The target was a protein-tyrosine-phosphatase from Pseudomonadota, and the binder was a nanobody (VHH) of 120 residues.

Target sequence: MTKVLFVCMGNICRSPMAEGMFRKAIQDAGLDRDVETDSAGTHAYHIGSAPDPRARQAARQRGADISGLRGRKVADDDFERFDYILVMDGDNYNRLIQRAPAHHHGKIRRLLSFSRKYPNLDVVDPYYGGTQGFEENLDMIEDAVQGLIREITGDTQVKMRSGS

Starting nanobody: QVQLQESGGGLVQAGGSLRLSCAASGRTFSDYDMAWFRQTPGKEREFVAAIYPGSGSTLYADSVKGRLTISRGNAKNTVSLQMNVLKPDDTAVYYCAARVFEGGYDKLYWGQGTQVTVSS

The site on the target lay mostly in loops, which contributed Met9 and Ile12, a stretch from His43 to Asp52 that included Tyr45 and His46, and a cluster of Asp125, Tyr127 and Tyr128. Helices added Pro53, Asp91 and Arg95. Residues were numbered sequentially along each chain, without an antibody numbering scheme.

All structures and binding changes were computed, not measured, and reflect how a prediction rated each variant's interface. Each variant was made from, and compared with, the best design up to that point, called the parent.

## Variant 1: R99N

Arg99, in the binder's CDR3, formed a salt bridge with target Asp125 and lay against target Tyr127. With asparagine in its place, predicted binding dropped sharply. The variant could not be placed on the target with confidence. Asparagine is short and neutral, so it probably could not stand in for arginine's guanidinium group at the aspartate.

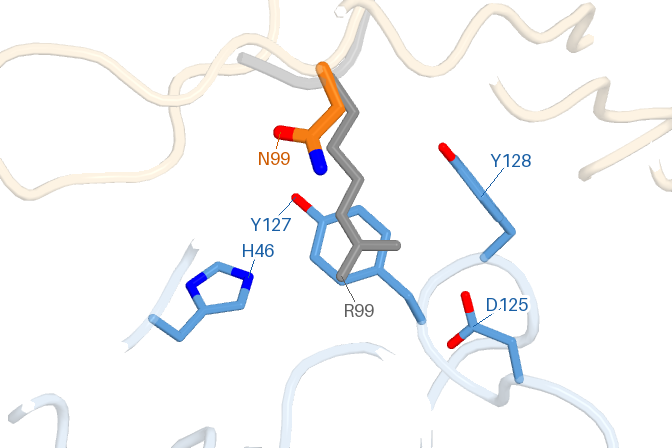
R99N laid onto the parent's pose, with the old side chain in gray, the new one in orange, and target His46, Asp125, Tyr127 and Tyr128 in blue. Dashes in these pictures mark polar contacts in a single prediction; the discussion ignores those that don't recur across predictions.

## Variant 2: R99V

The same arginine, the partner of target Asp125 and Tyr127, was changed to valine. R99V likely made a far poorer binder than the parent. No reliable pose emerged. Valine offers some hydrophobic surface, but presumably lacked both the reach and the polar end that arginine used here.

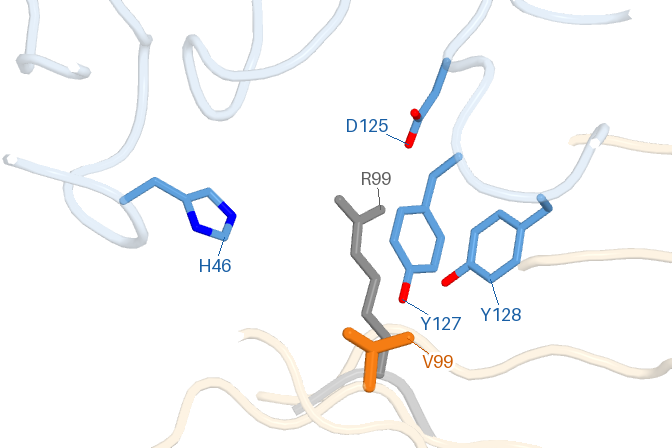
R99V superimposed on the parent's pose, with target His46, Asp125, Tyr127 and Tyr128.

## Variant 3: S57D

Ser57 in CDR2, which only grazed target Asp91, became aspartate. The mutation was predicted to be detrimental to binding, and the starting design remained the parent. The variant's position on the target was uncertain. A small, neutral hydroxyl plausibly made a better neighbor for Asp91 than a second carboxylate did.

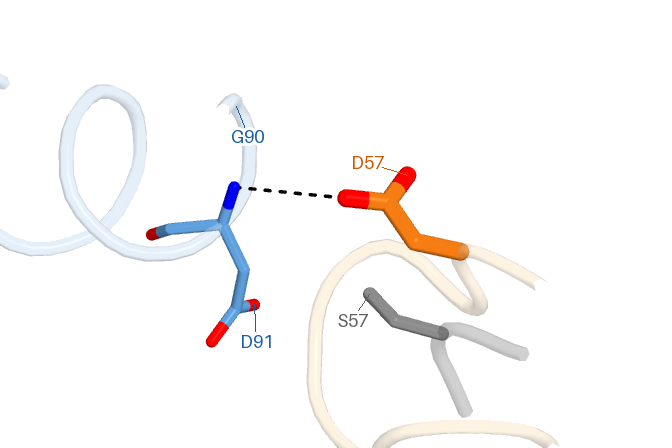
S57D with target Gly90 and Asp91.

## Variant 4: A35L

Ala35 in CDR1 rested against target Tyr128, as did the binder's Phe37, Phe47 and Ala50. Given leucine at position 35, modelled binding fell steeply. There was no trustworthy complex to inspect, but the small alanine probably left room for the tyrosine ring, and leucine would have filled that space.

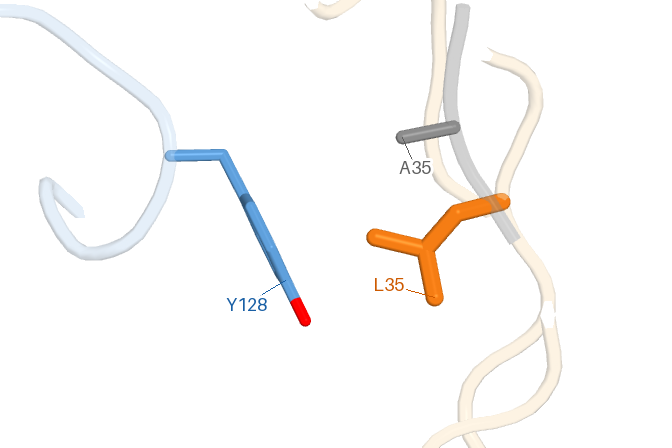
A35L with target Tyr128.

## Variant 5: L108F

Leu108 in CDR3, which packed against target Tyr127, was replaced by phenylalanine. The result was expected to be a much weaker binder than the parent. The prediction settled on no dependable pose. Although aromatic rings can pair well, a broad, rigid ring may not have fitted where the branched leucine sat.

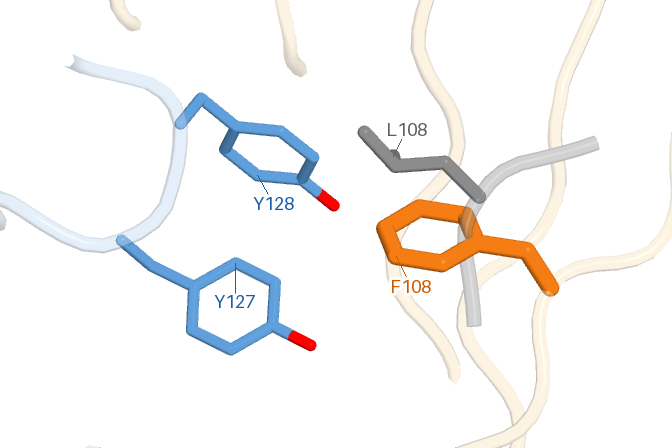
L108F with target Tyr127 and Tyr128.

## Variant 6: G54E

Gly54 in CDR2, in marginal contact with target Arg95, was changed to glutamate. G54E was predicted to be highly beneficial for binding, and the variant became the parent.

Glu54 formed a salt bridge with target Arg95 and a hydrogen bond to target His43, while the binder's Tyr52 stopped packing against target Asp125. The gain probably came from extending a carboxylate toward partners that glycine, with no side chain, had left unused.

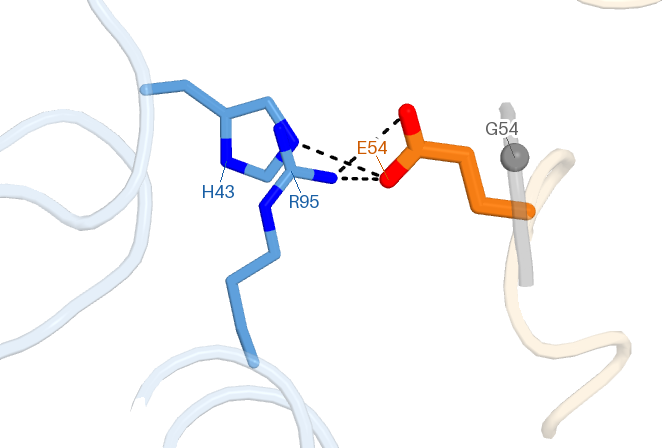
G54E with target His43 and Arg95.

## Variant 7: Y52K

Tyr52 in CDR2 still made a hydrogen bond to target Asp125. With lysine there, predicted binding rose, and Y52K was carried forward alongside G54E. Lys52 formed a salt bridge with the same aspartate. Exchanging a neutral donor for a charged one likely suited this acidic spot, particularly with the binder's own Asp33 close by.

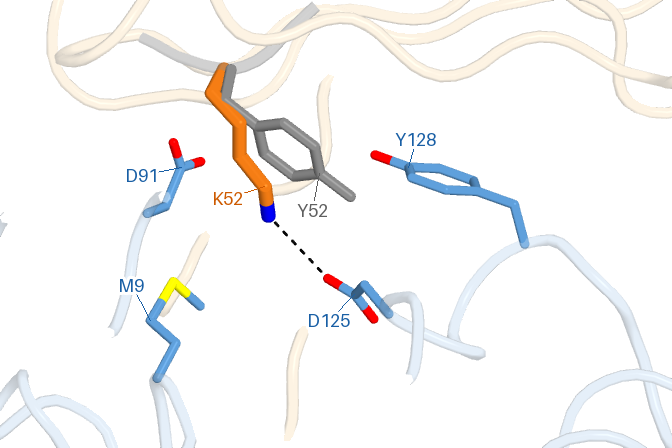
Y52K with target Met9, Asp91, Asp125 and Tyr128.

## Variant 8: S57E/L59V

Two CDR2 residues changed together. Ser57, by now hydrogen-bonded to target Asp91, became glutamate, and Leu59, which brushed target Asp125 and Tyr128, became valine. The pair likely gave a far poorer binder than the parent.

No convincing pose was found. Losing the serine hydroxyl and putting an acid beside Asp91 would be consistent with S57D, but the effect of L59V could not be separated out.

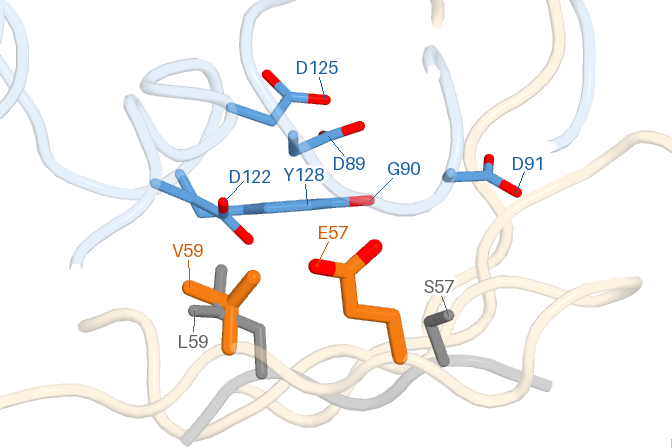
S57E/L59V with target residues including Asp91, Asp125 and Tyr128.

## Variant 9: R99K

Lysine replaced the binder's Arg99, which in this parent paired with target Asp125 and lay against both Tyr127 and Tyr128. The mutation was computed to be strongly detrimental to binding.

Lys99 kept only the contact with Tyr127. Elsewhere in CDR3, Phe101 left target Met9, and the Gly104 backbone lost its hydrogen bonds to target His46 and Ser49. Positive charge alone was apparently insufficient: the longer arginine, with its flat guanidinium group, seemed to engage Asp125 while holding the rest of the loop in position.

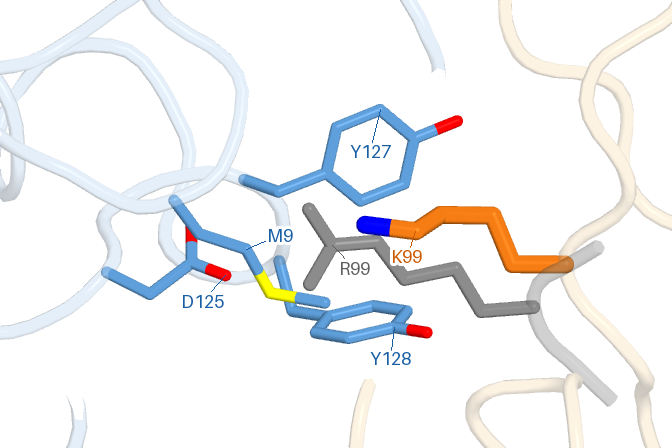
R99K with target Met9, Asp125, Tyr127 and Tyr128.

## Variant 10: S30D

Ser30 in CDR1 had no lasting contact with the target. With aspartate there, predicted binding stayed about level, and the mutation was not kept. Asp30 did not engage the target either, which probably explained the tolerance. The neighboring binder residue Asp31 came to rest against target Tyr45, without evident benefit.

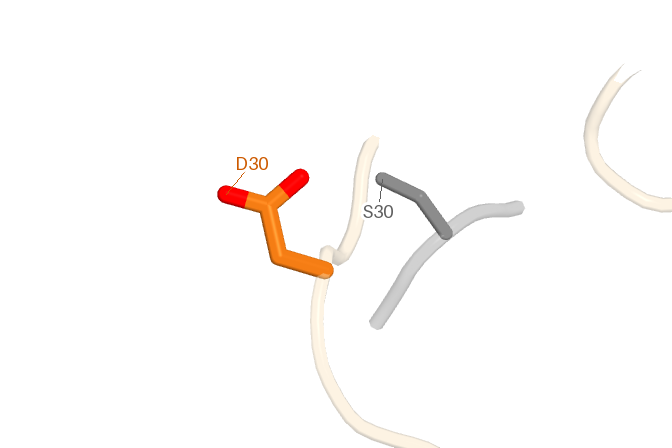
S30D, with no target residue near enough to be drawn.

## Variant 11: S57I

The binder's Ser57, with its hydrogen bond to target Asp91, was changed to isoleucine. S57I was expected to make a much poorer binder than the parent. Its pose was too uncertain to interpret. Isoleucine is uncharged, so repulsion could not account for every loss at this position. Taken together, the variants suggested a need for a small side chain able to donate a hydrogen bond.

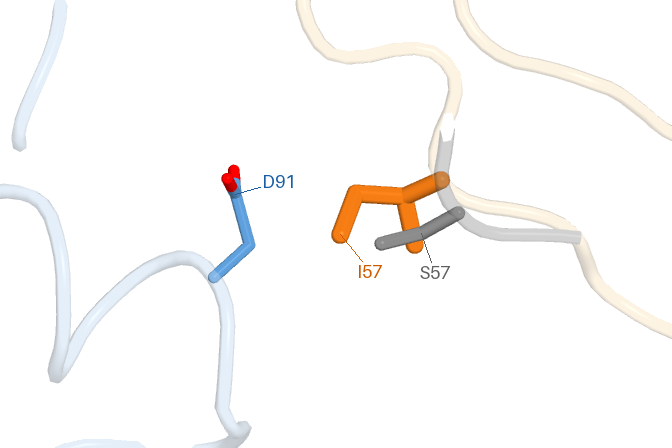
S57I with target Asp91.

## Variant 12: R99W

Tryptophan replaced the binder's Arg99 amid target Asp125, Tyr127 and Tyr128. Relative to the parent, R99W was predicted to be very damaging to binding. The complex could not be modelled reliably. The indole offers a flat surface for the tyrosines but cannot form a salt bridge, and the result again pointed to arginine's particular combination of shape and charge.

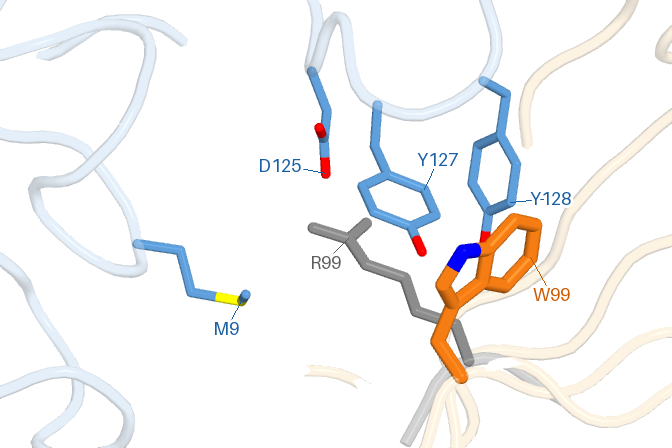
R99W laid onto the parent's pose, with target Met9, Asp125, Tyr127 and Tyr128.

## Variant 13: D106Q/L108W

Asp106 in CDR3 hydrogen-bonded to target His46 and met target Tyr127 through both packing and a backbone hydrogen bond. The binder's Leu108 lay against the same tyrosine. With glutamine and tryptophan in their respective places, modelled binding dropped sharply.

The variant had no well-defined pose. Tryptophan may have crowded Tyr127, as suspected for L108F, and glutamine may have disturbed the link to His46. Either or both could have been responsible.

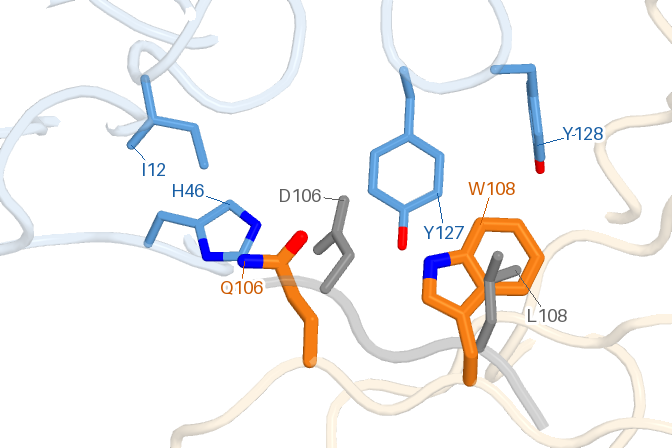
D106Q/L108W superimposed on the parent's pose, with target Ile12, His46, Tyr127 and Tyr128.

## Variant 14: D33E/D106N

Asp33 in CDR1, which hydrogen-bonded to target Tyr128 and sat near the like charge of target Asp125, was lengthened to glutamate. Asp106, the binder's link to target His46 and Tyr127, became asparagine. This was likely a far weaker binder than the parent.

Glu33 kept the hydrogen bond and the unfavorable charge pairing, and added packing against Tyr128. Asn106 still touched Tyr127 but lost the hydrogen bonds to it and to His46. The binder's Arg99 came away from target Tyr128, and its Phe101 shifted from target Met9 and Tyr45 to His46. The lost bonds made D106N a plausible cause, although neither mutation was tested alone.

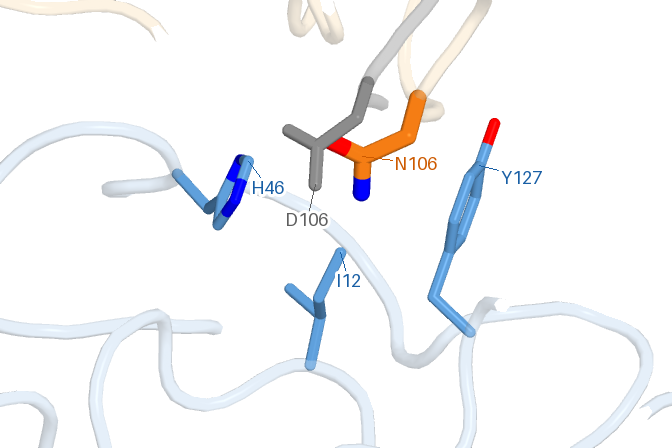
D106N with target Ile12, His46 and Tyr127.

## Variant 15: F29S/E102G

Phe29 in CDR1 became serine, and Glu102 in CDR3 became glycine. Neither original residue touched the target consistently. Together the mutations were predicted to be beneficial for binding, and both passed into the parent.

Ser29 stayed off the interface, and Gly102 only skimmed target Tyr45 and His46. The binder's Asp31 gained a hydrogen bond to target Tyr45, and its Leu59 packed against target Val124. Binder Asp33 no longer sat close to target Asp125 but lost its bond to Tyr128, and binder Lys52 lost its salt bridge. These mixed changes did not clearly explain the gain, and neither mutation could be credited individually.

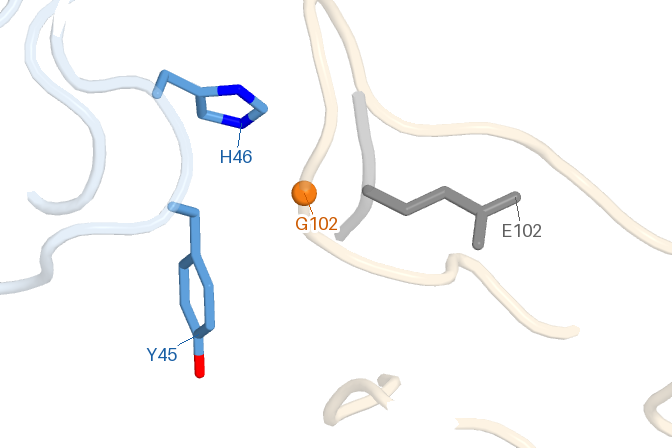
E102G with target Tyr45 and His46.

## Variant 16: D106L

The binder's Asp106 still held its hydrogen bonds to target His46 and Tyr127 and packed against the latter. Given leucine there, predicted binding fell heavily. No credible pose was obtained. Leucine branches much as aspartate does but has no polar side-chain atoms, which supported the idea that the carboxylate mattered beside His46.

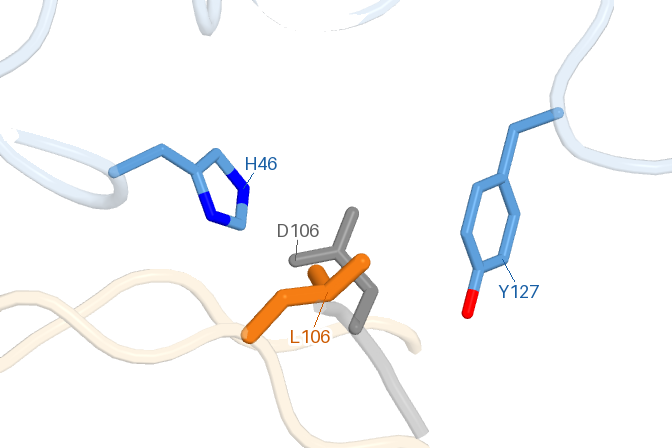
D106L with target His46 and Tyr127.

## Variant 17: L59A/G102K

Leu59 in CDR2, now resting on target Val124, was trimmed to alanine. Gly102 in CDR3, lightly touching target Tyr45 and His46, became lysine. The variant was expected to be a far poorer binder than the parent.

Ala59 had no stable contact, and Lys102 engaged the target no more than glycine had. The binder's Tyr105 lost its packing against target Ile12 and its hydrogen bonds to the backbone of target Ala50 and Pro51, while binder Asp33 was again near target Asp125. Lost hydrophobic contact in CDR2 and a displaced CDR3 may both have contributed.

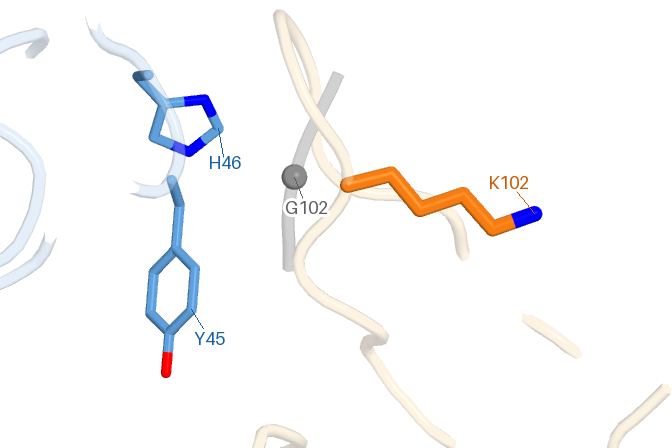
G102K with target Tyr45 and His46.

## Variant 18: G103E

Gly103 in CDR3, whose backbone hydrogen-bonded to target His46, was changed to glutamate. G103E was predicted to be beneficial for binding, and it was kept.

Glu103 itself made no persistent contact, and the binder's Gly104 lost its backbone bond to target Ser49. However, binder Lys52 regained its salt bridge with target Asp125, and binder Tyr105 added packing against target Ala50. The benefit was therefore probably indirect, perhaps through a change in the loop's preferred shape.

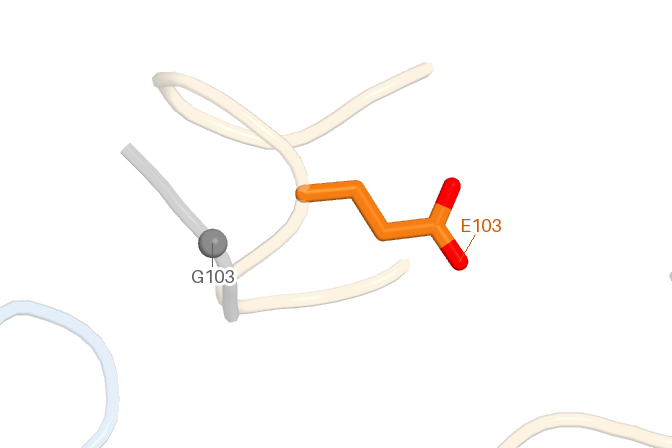
G103E, with no target residue close enough to be shown.

## The final design and what the target favored

The best design was variant 18, which carried F29S/Y52K/G54E/E102G/G103E. It was predicted to bind far better than the starting nanobody, and its interface was modelled with confidence.

Final sequence: QVQLQESGGGLVQAGGSLRLSCAASGRTSSDYDMAWFRQTPGKEREFVAAIKPESGSTLYADSVKGRLTISRGNAKNTVSLQMNVLKPDDTAVYYCAARVFGEGYDKLYWGQGTQVTVSS

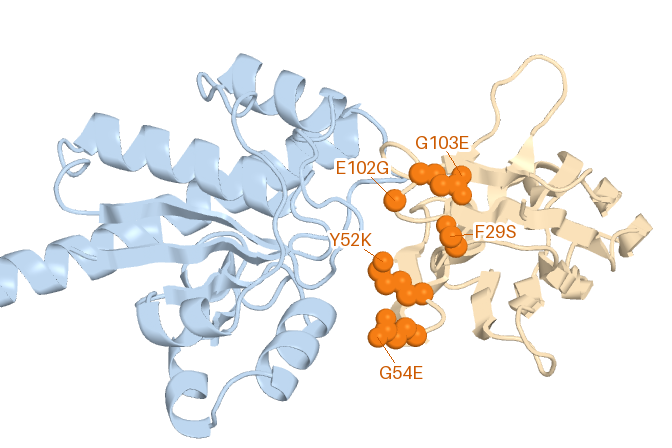
The whole final complex, with the target in pale blue, the binder in pale orange, and the side chains that differ from the start as orange spheres.

The predictions favored a binder fitted closely around target Asp125, Tyr127 and Tyr128. Binder Arg99 contacted all three, and no replacement tried, even lysine, was tolerated. The binder's Ala35, Phe37, Phe47 and Ala50 cradled Tyr128, while its Asp106 and Leu108 held Tyr127, with Asp106 also bonding to target His46. Position 35 did best small, 106 as aspartate and 108 as leucine. Binder Phe101 lay against target Met9 and Tyr45, and binder Tyr105 against target Ile12 and Ala50 to Pro53, although neither aromatic residue was varied.

In CDR2, the predictions favored polar complementarity: lysine at 52 for target Asp125, glutamate at 54 for target Arg95, and serine at 57, which joined Ser55 in bonding to target Asp91. Binder positions 29, 30, 102 and 103 made little side-chain contact and accepted some changes, with any gains apparently indirect. The predictions argued against adding bulk beside target Tyr127 and Tyr128, putting acidic or bulky residues at binder position 57, and giving up the binder's Arg99 or Asp106.